# Designing a minibinder against a polyketide cyclase

The target is a polyketide cyclase from Actinomycetes, or possibly one domain of it.

Target sequence: MRSSAVVQAPAGFVWDFLHVYANDLEWRSGLEKMAQTPPGPVRDGARVEETLRVLGRVVESVVEVADVREGHSFAWRVVGGATAEGSRAVTAVGEQACRVDIVKRVTLTGSDRLLRPVIAAVITRTERGDLRRVKHLLERSWQSR

Starting binder, 76 residues: NELAEEVKEELEDLIKELEDFFGGSDSDETDKEPEEKAEKILAGMREAIDEDPSLAEKIREILEDFYIAIFLFLLG

In silico complex, binder last:
């Protein structure tokens, strides 16, 4: 799954926000707790502990950061298996604008076919809402500088 | 039986959560059809348990897989 948004702010400004998982508490819906070790800008091997609440359920998970390309992108994967992985990328499209790309790949082995349209709708709405929130947050922050 | 009543309650709770999720102030008009389809499917599962309580275990498995899929897509 791939989600994109254009943010009317410089790529570096947007990257500085997006490669620090502590900032996710400001824009990812359902995120109740976030702890990155070591804290701050992501590095290869950083561990990110998340607590998510969605549709009345709470889950805790750990992901590990890899393939950090400073100023551009990083990847992550769920610890303990290859069940989910993804990346965040920021690409300049102008001096005052960039494109954010969020990619996720999930391996499913369950009997979830009956509810797949519901799964897709929940995920799409959540990702769209999250990207809109971070876009507006960063554009407002940049304009107030 | 206890399992059947638990799973029916879980279905009722999920229907309510989906109504809240799709009915919020940030709702998109394109989300109405998936919401209505979901509610119909989940209500049908509840009715199926009423008619045959032994289906509760299988329906719980479907619900667990549903939640697992959602959480895996929302990590990171």
């Amino acid at each position: 799954m791939r989600s994109s948004a254009v943010v009317q702010a410089p790529a570096g400004f947007v990257w500085d926000f997006l490669h620090v998982y502590a900032n996710d508490l400001e824009w990812r819906s359902g995120l109740e707790k976030m702890a990155q070790t070591p804290p701050g800008p992501v590095r290869d091997g950083a561990r990110v502990e998340e607590t998510l609440r969605v549709l009345g359920r709470v889950v805790e998970s750990v992901v590990e950061v890899a393939d950090v390309r400073e100023g551009h992108s990083f990847a992550w994967r769920v610890v303990g298996g290859a069940t989910a992985e993804g990346s965040r990328a920021v690409t300049a499209v102008g001096e005052q604008a960039c494109r954010v790309d969020i990619v996720k790949r999930v391996t499913l082995t369950g009997s979830d076919r009956l509810l797949r349209p519901v799964i897709a709708a929940v995920i799409t709405r959540t990702e769209r809402g999250d990207l809109r929130r971070v876009k507006h947050l960063l554009e407002r922050s940049w304009q107030s500088r | 039986n206890e399992l059947a009543e638990e799973v029916k309650e879980e279905l009722e709770d999920l229907i309510k959560e989906l109504e809240d999720f799709f009915g919020g102030s940030d709702s998109d008009e394109t989300d109405k059809e998936p919401e209505e389809k979901a509610e119909k499917i989940l209500a049908g599962m509840r009715e199926a348990i009423d008619e045959d309580p032994s289906l509760a275990e299988k329906i719980r498995e479907i619900l667990e897989d549903f939640y697992i899929a959602i959480f895996l897509f929302l990590l990171g």

Every structure and every verdict on binding here comes from computation, not from experiment.

## The binder's third and second helices

Consider D65M/L72F, both in the binder's third helix. Does the pair raise, lower or preserve predicted binding? It roughly preserves it. Leu72 rests against the target's Thr83, Ala84 and Val106, and the larger Phe also reaches Val78 and Leu108. Meanwhile, Met65 only grazes the target loop where Asp65 meets Gly110, and the binder's Ala69 loses Leu108. Gains and losses may cancel, and the starting design remains the current lead.

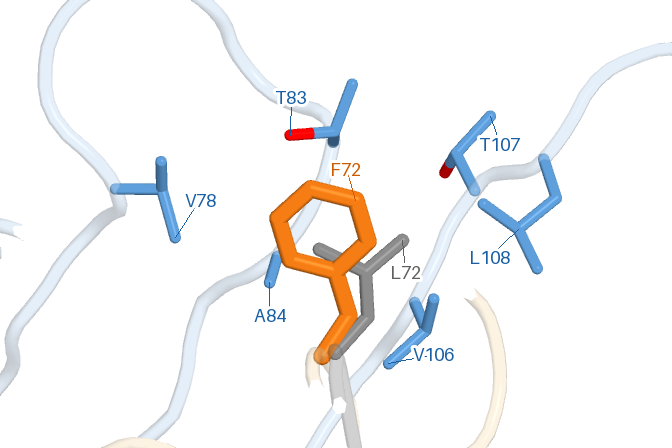
L72F near the target's Val78, Thr83, Ala84, Val106 and Leu108, with the old side chain gray, the new one orange and target residues blue. Dashes in these pictures mark polar contacts in a single prediction; the text counts only contacts that most of the models share.

How does D31E/P34A, in the second helix, look for binding? Promising: predicted binding improves. Asp31 forms a salt bridge with the target's Arg125, and the longer Glu keeps it while also reaching Arg128. The binder's Asp26 gains a salt bridge to Arg125 too. Pro34 lies against the target's Ala121, which Ala34 merely brushes. Better charge pairing is a plausible cause, though the swaps are not tested separately. Both carry forward into the current lead.

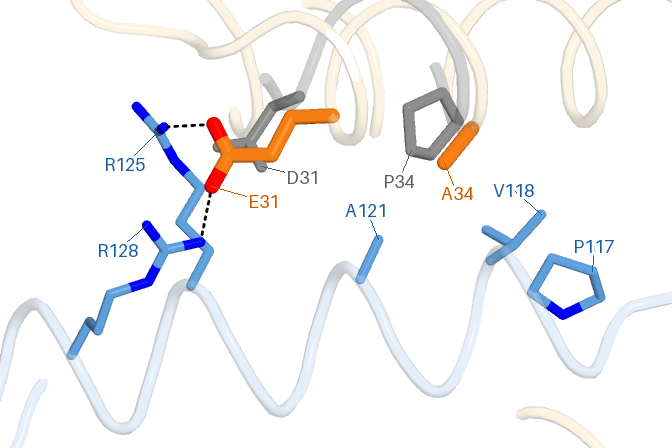
D31E/P34A with the target's Pro117, Val118, Ala121, Arg125 and Arg128.

Is K37Y something I'd regret ordering? No, it is predicted to improve binding. Lys37, also in the second helix, hardly reaches the target's Pro117. Tyr lays its ring against Pro117 and Val118 and hydrogen-bonds to the backbone of the target's Leu114. A ring with a polar tip seems well suited to a greasy surface beside exposed backbone. Tyr37 joins the current lead.

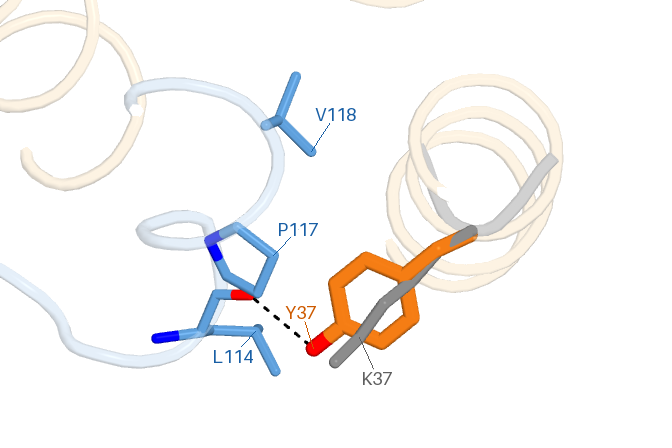
K37Y beside the target's Leu114, Pro117 and Val118.

## The target's strands and Arg57

Consider L75I, in the binder's tail. Does predicted binding rise, fall or hold? It holds, and the current lead is unchanged. Like Leu, Ile sits against the target's Glu50 and Ser61 and makes a backbone hydrogen bond to Lys104. It adds contact with the target's Trp76 and Val78, yet touching more residues brings no evident benefit.

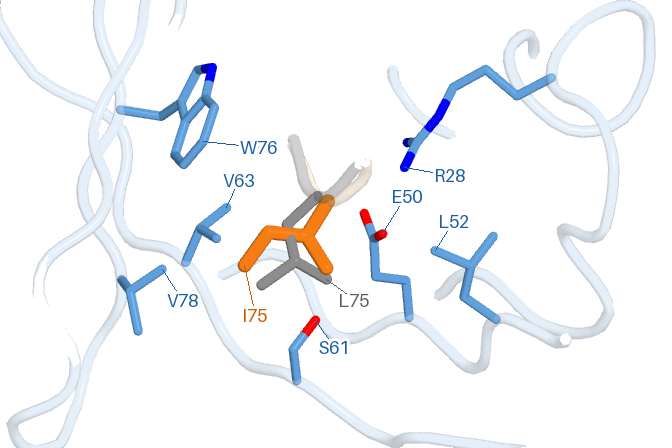
L75I among the target's Glu50, Ser61, Trp76 and Val78.

How does F71E look? Unremarkable, with modelled binding about the same. In the third helix, Phe71 spreads over the target's Leu52, Val54, Arg57, Val58 and Val59. Glu retains only Val59 from that packing but forms a salt bridge with Arg57, which may compensate. The binder's Leu14 and Tyr67 also lose their hold on the target's Leu55 without an apparent net cost. The current lead keeps Phe.

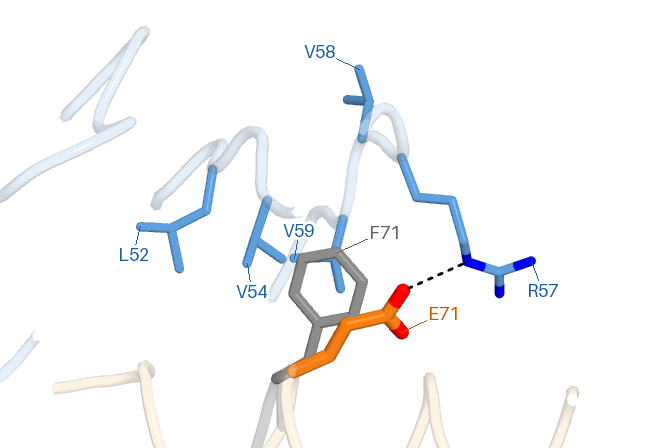
F71E against the target's Leu52, Val54, Arg57, Val58 and Val59.

Would I regret ordering L14Y, in the first helix? Probably; predicted binding gets worse. Leu14 nestles against the target's Leu55, whereas Tyr hydrogen-bonds to Arg57. The binder's Tyr67 shifts from Leu55 to the target's Val54 and Arg57, and its Ile70 loses Val54. Since F71E gives up the same Leu55 contacts harmlessly, the wider rearrangement around a bulky ring may be the problem. Leu14 stays.

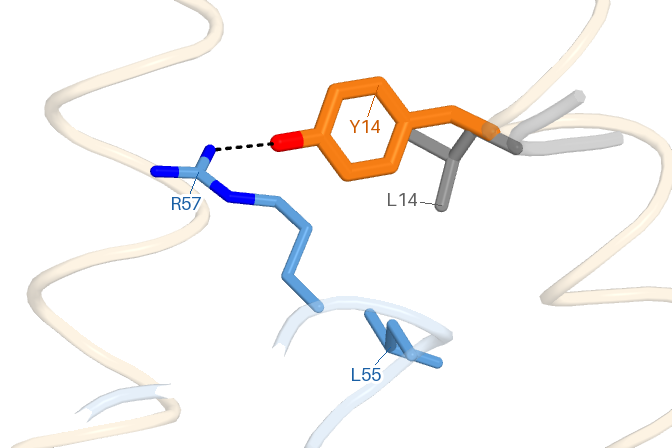
L14Y near the target's Leu55 and Arg57.

## Around the target's Arg125, Leu115 and Leu55

Consider F22I/E31K. What happens to predicted binding? It drops sharply. Phe22, in the first helix, covers the target's Ala121, Val122 and Arg125, while the smaller Ile only skims Arg125. Lys31 replaces a salt bridge to that arginine with a nearby positive charge, and the binder's Asp26 loses its bridge as well. Lost packing and repulsion could each do harm, and this design cannot separate them. Neither swap is kept.

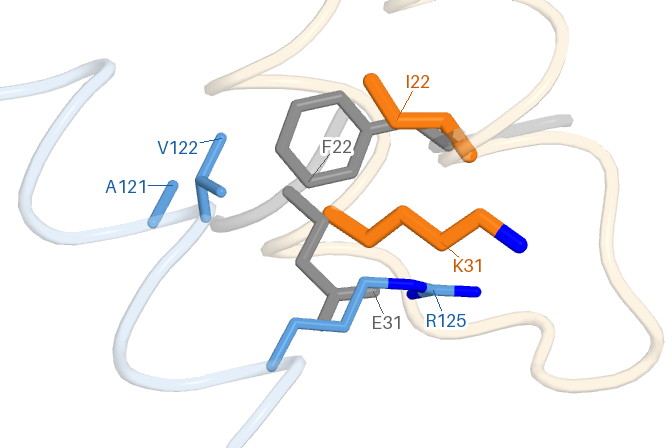
F22I/E31K facing the target's Ala121, Val122 and Arg125.

How does I41V, in the second helix, look for binding? Much like the current lead, by prediction. Val is one carbon smaller than Ile but still meets the target's Leu114 and Leu115, so either branched side chain appears adequate for this hydrophobic loop. Ile41 remains.

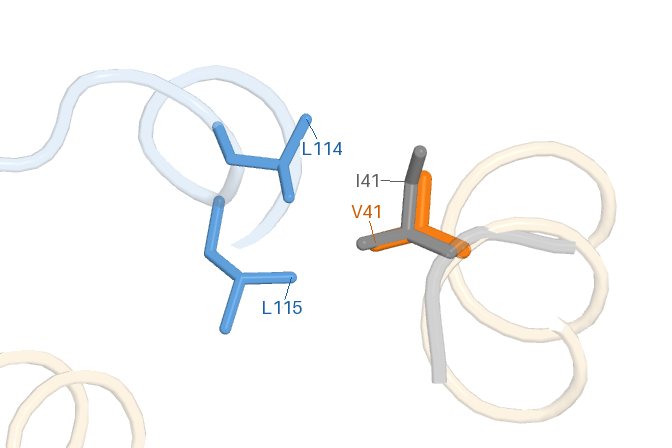
I41V beside the target's Leu114 and Leu115.

Is L18I/F71E an order I'd regret? Not really; expected binding barely moves. Leu18, in the first helix, touches both Leu55 and Val118 of the target, and Ile draws back from them. Glu71 again exchanges broad packing for a salt bridge to the target's Arg57, while the binder's Glu17 gains a hydrogen bond to the backbone of the target's Gly56. As F71E alone is also neutral, Ile18 seems tolerated. The current lead stands.

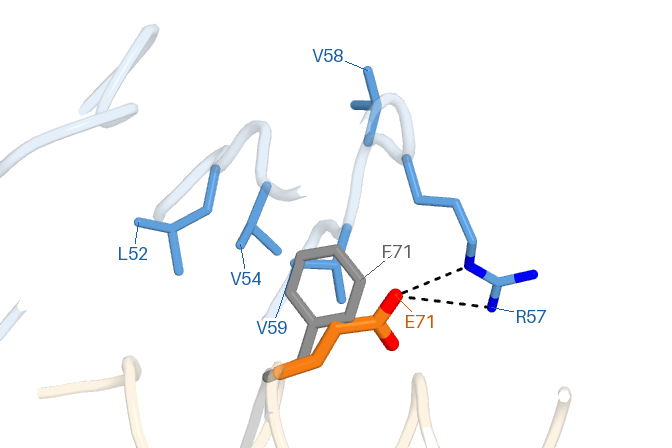
F71E, from the L18I/F71E design, with the target's Leu52, Val54, Arg57 and Val59.

Consider D65H/Y67Q, in the third helix. Does it raise, lower or preserve predicted binding? It lowers it. His65 gains packing and a hydrogen bond to the backbone of the target's Gly110, which Asp65 only brushes in the current lead. Gln67 hydrogen-bonds to the target's Arg57 but gives up Tyr's packing and backbone bond at Leu55. Those Leu55 contacts vanish in neutral designs too, so they do not fully explain the decline. The pair is dropped.

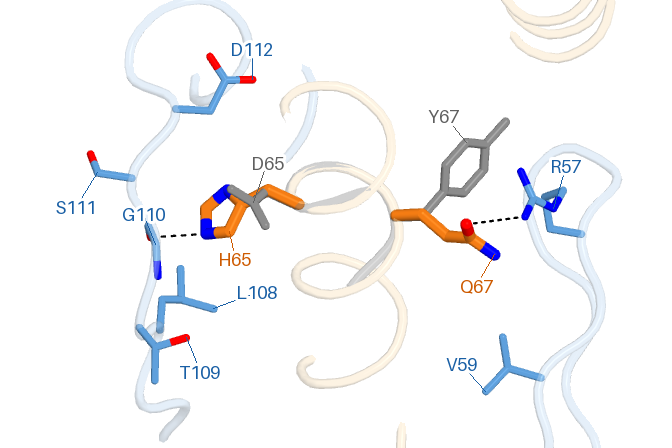
D65H/Y67Q near the target's Arg57 and its loop from Leu108 to Asp112.

## In and around the binder's third helix

How does F21Q/I70S look? Very poor; modelled binding deteriorates greatly. Phe21, in the first helix, lies across the target's Leu55, Val122 and Arg125. Gln keeps Arg125 and hydrogen-bonds to Thr126 but abandons the two hydrophobic partners. Ile70 fits among the target's Val54, Ile119 and Val122, a space that Ser leaves largely unfilled. New polar bonds apparently cannot replace this greasy packing, though neither swap can be blamed alone. Both are discarded.

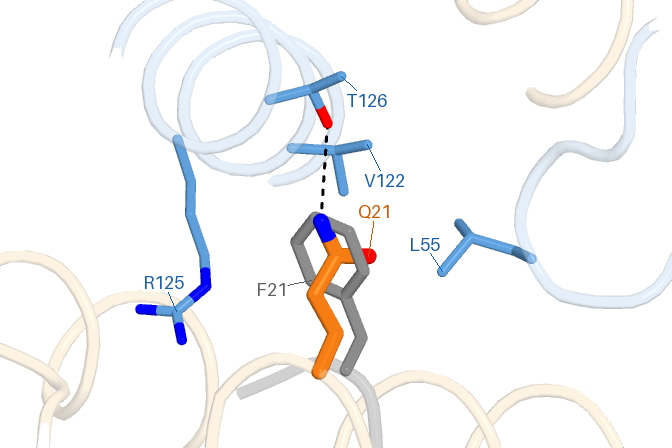
F21Q, from the F21Q/I70S design, with the target's Leu55, Val122, Arg125 and Thr126.

Would I regret I62L/I70Y? Very likely; predicted binding is far worse. Ile62 contacts the target's Asp112 and Leu115, while Leu scarcely reaches Leu115. Tyr70 keeps the target's Val54 and Val122, adds Leu55 and Ile123, and hydrogen-bonds to Thr126, but loses Ile119. The binder's Asp26 and Ile41 also lose contacts. The large ring may wedge the surfaces out of register, although Leu62 could contribute. The current lead retains both isoleucines.

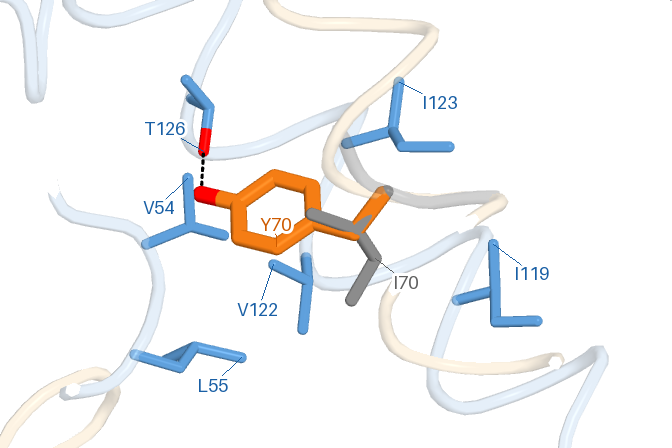
I70Y, from the I62L/I70Y design, among the target's Val54, Leu55, Ile119, Val122, Ile123 and Thr126.

Consider Y67V/I70A. Where does predicted binding go? Steeply down. Val67 still touches the target's Arg57 but no longer Leu55, and Ala70 makes only glancing contact with Val54 and Ile123. The binder's Phe71 also slips off the target's Arg57 and Val58. Shrinking both side chains probably hollows out this part of the interface, and neither swap goes forward.

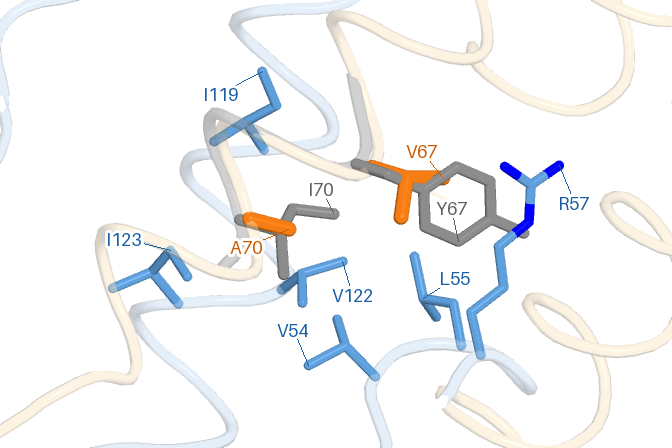
Y67V/I70A with the target's Val54, Leu55, Arg57, Ile119, Val122 and Ile123.

How does the charge reversal E61K look for binding? Uneventful, with the prediction about level. Neither Glu nor Lys at this third-helix position makes lasting contact with the target, which probably explains why the charge matters so little. The current lead keeps Glu61.

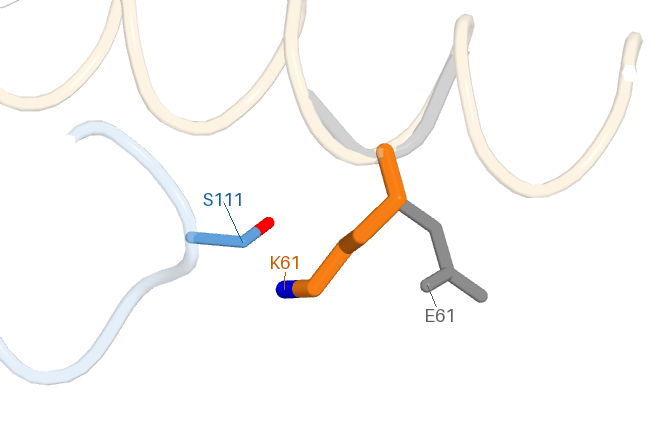
E61K, with the target's Ser111 shown nearby.

Is Y37K/F73D something I'd regret ordering? Not really; predicted binding is about unchanged. Lys37 gives up Tyr's contacts with the target's Leu114, Pro117 and Val118, though the binder's Ala34 now settles against the latter two. Asp73 preserves Phe's backbone bond to the target's Lys104 and its contact with Val106 and Ile123, but loses Met1 and sits near the like-charged Glu127. These contacts do not readily explain a tie, which suggests that Tyr37's benefit depends on context. The current lead is unaltered.

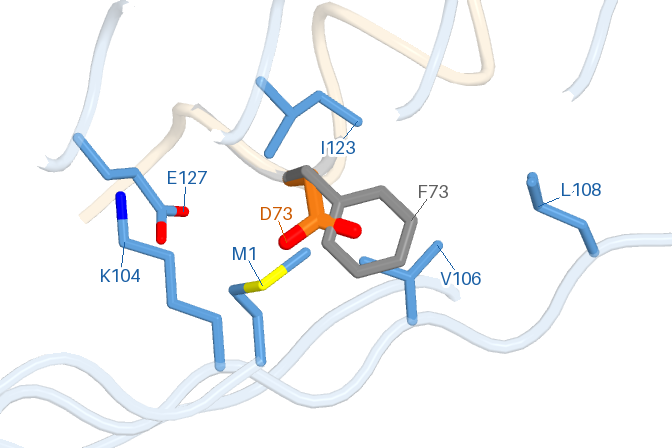
F73D, from the Y37K/F73D design, near the target's Met1, Lys104, Val106, Ile123 and Glu127.

Consider I70V by itself. Does it raise, lower or preserve computed binding? It preserves it. Val loses the target's Val122 but stays against Val54 and Ile119. Ser, Tyr and Ala all lose firm contact with Ile119, so a mid-sized branched hydrophobe may be what this site needs. Each of those comes with a second swap, however, so this is an inference. Ile70 stays.

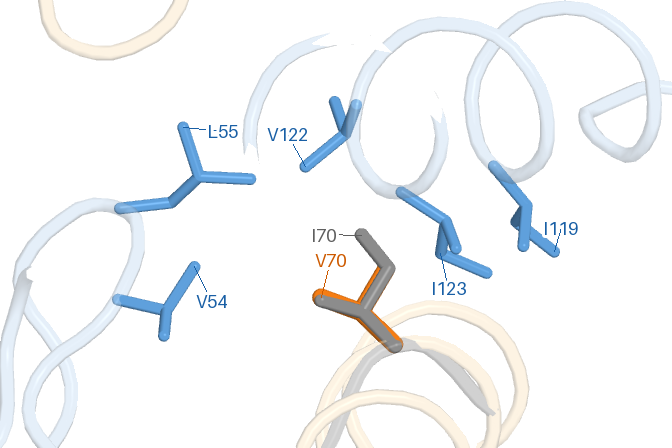
I70V among the target's Val54, Leu55, Ile119, Val122 and Ile123.

## Near the target's Arg57, Arg128 and Leu115

How does E10I/D28S look? Neutral, with little change in predicted binding. Glu10, in the first helix, pairs with the target's Arg57, and Asp28, in the loop after that helix, pairs with Arg128. Ile and Ser remove both salt bridges. Exposed charge pairs compete with water and often contribute little, which may apply here. Neither swap is adopted.

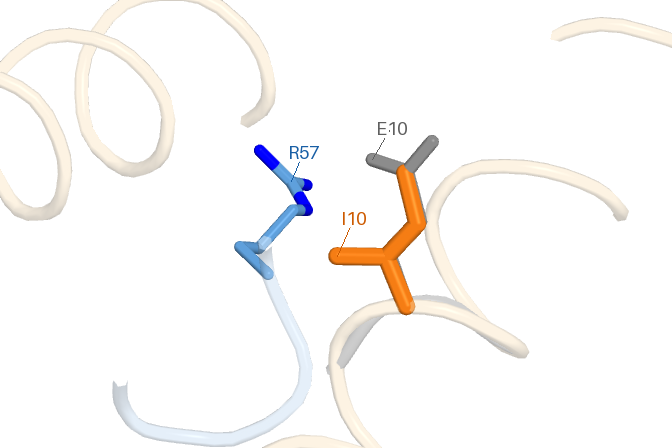
E10I, from the E10I/D28S design, near the target's Arg57.

Would I regret L42I, in the second helix? Not particularly; expected binding stays about level. Leu42 only grazes the target's Leu115, and Ile makes no consistent contact, so there seems little to lose. The current lead keeps Leu42.

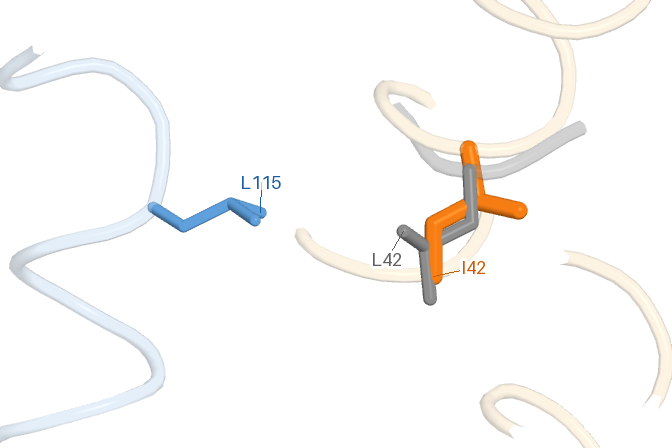
L42I near the target's Leu115.

## What this target wants

The best design overall carries D31E/P34A/K37Y. It is predicted to bind far better than the starting design, and its interface is modelled with confidence.

Final binder: NELAEEVKEELEDLIKELEDFFGGSDSDETEKEAEEYAEKILAGMREAIDEDPSLAEKIREILEDFYIAIFLFLLG

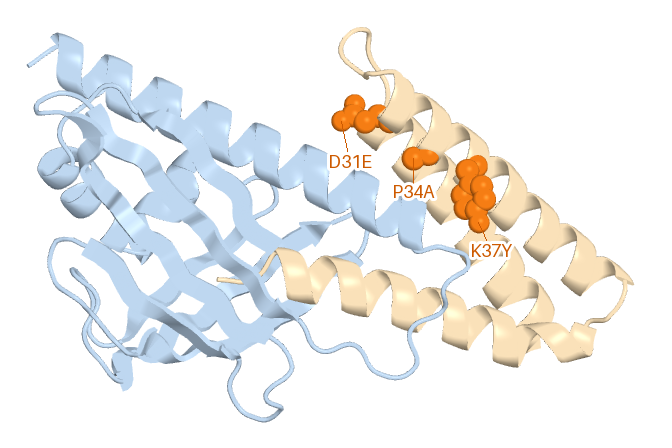
The final complex, with the target pale blue, the binder pale orange and side chains that differ from the start as orange spheres.

The predictions favor a hydrophobic core over the target's Val54, Leu55, Val118, Ile119 and Val122. The binder supplies it with Phe21, Phe22, Phe66, Tyr67 and Ile or Val at 70, with Leu preferred to Tyr at 14. Phe66 is never varied, and the evidence for the other aromatic residues comes from paired swaps. The binder's tail, from Phe73 to Gly76, adds backbone hydrogen bonds to the target's Lys104, Arg28 and nearby residues.

Around that core, the predictions favor Glu31, tested together with Ala34, facing the target's Arg125, and Tyr37 against Pro117 and Val118. They leave latitude for conservative swaps at binder positions 18, 41, 42 and 75, for Glu at 71, and for changes of charge at 10, 28 and 61.

They disfavor designs that shrink the core side chains or make them polar, put a bulky ring at 14 or 70, or bring a positive charge up to the target's Arg125. In these models, an extra hydrogen bond does not rescue a design whose core fits less well.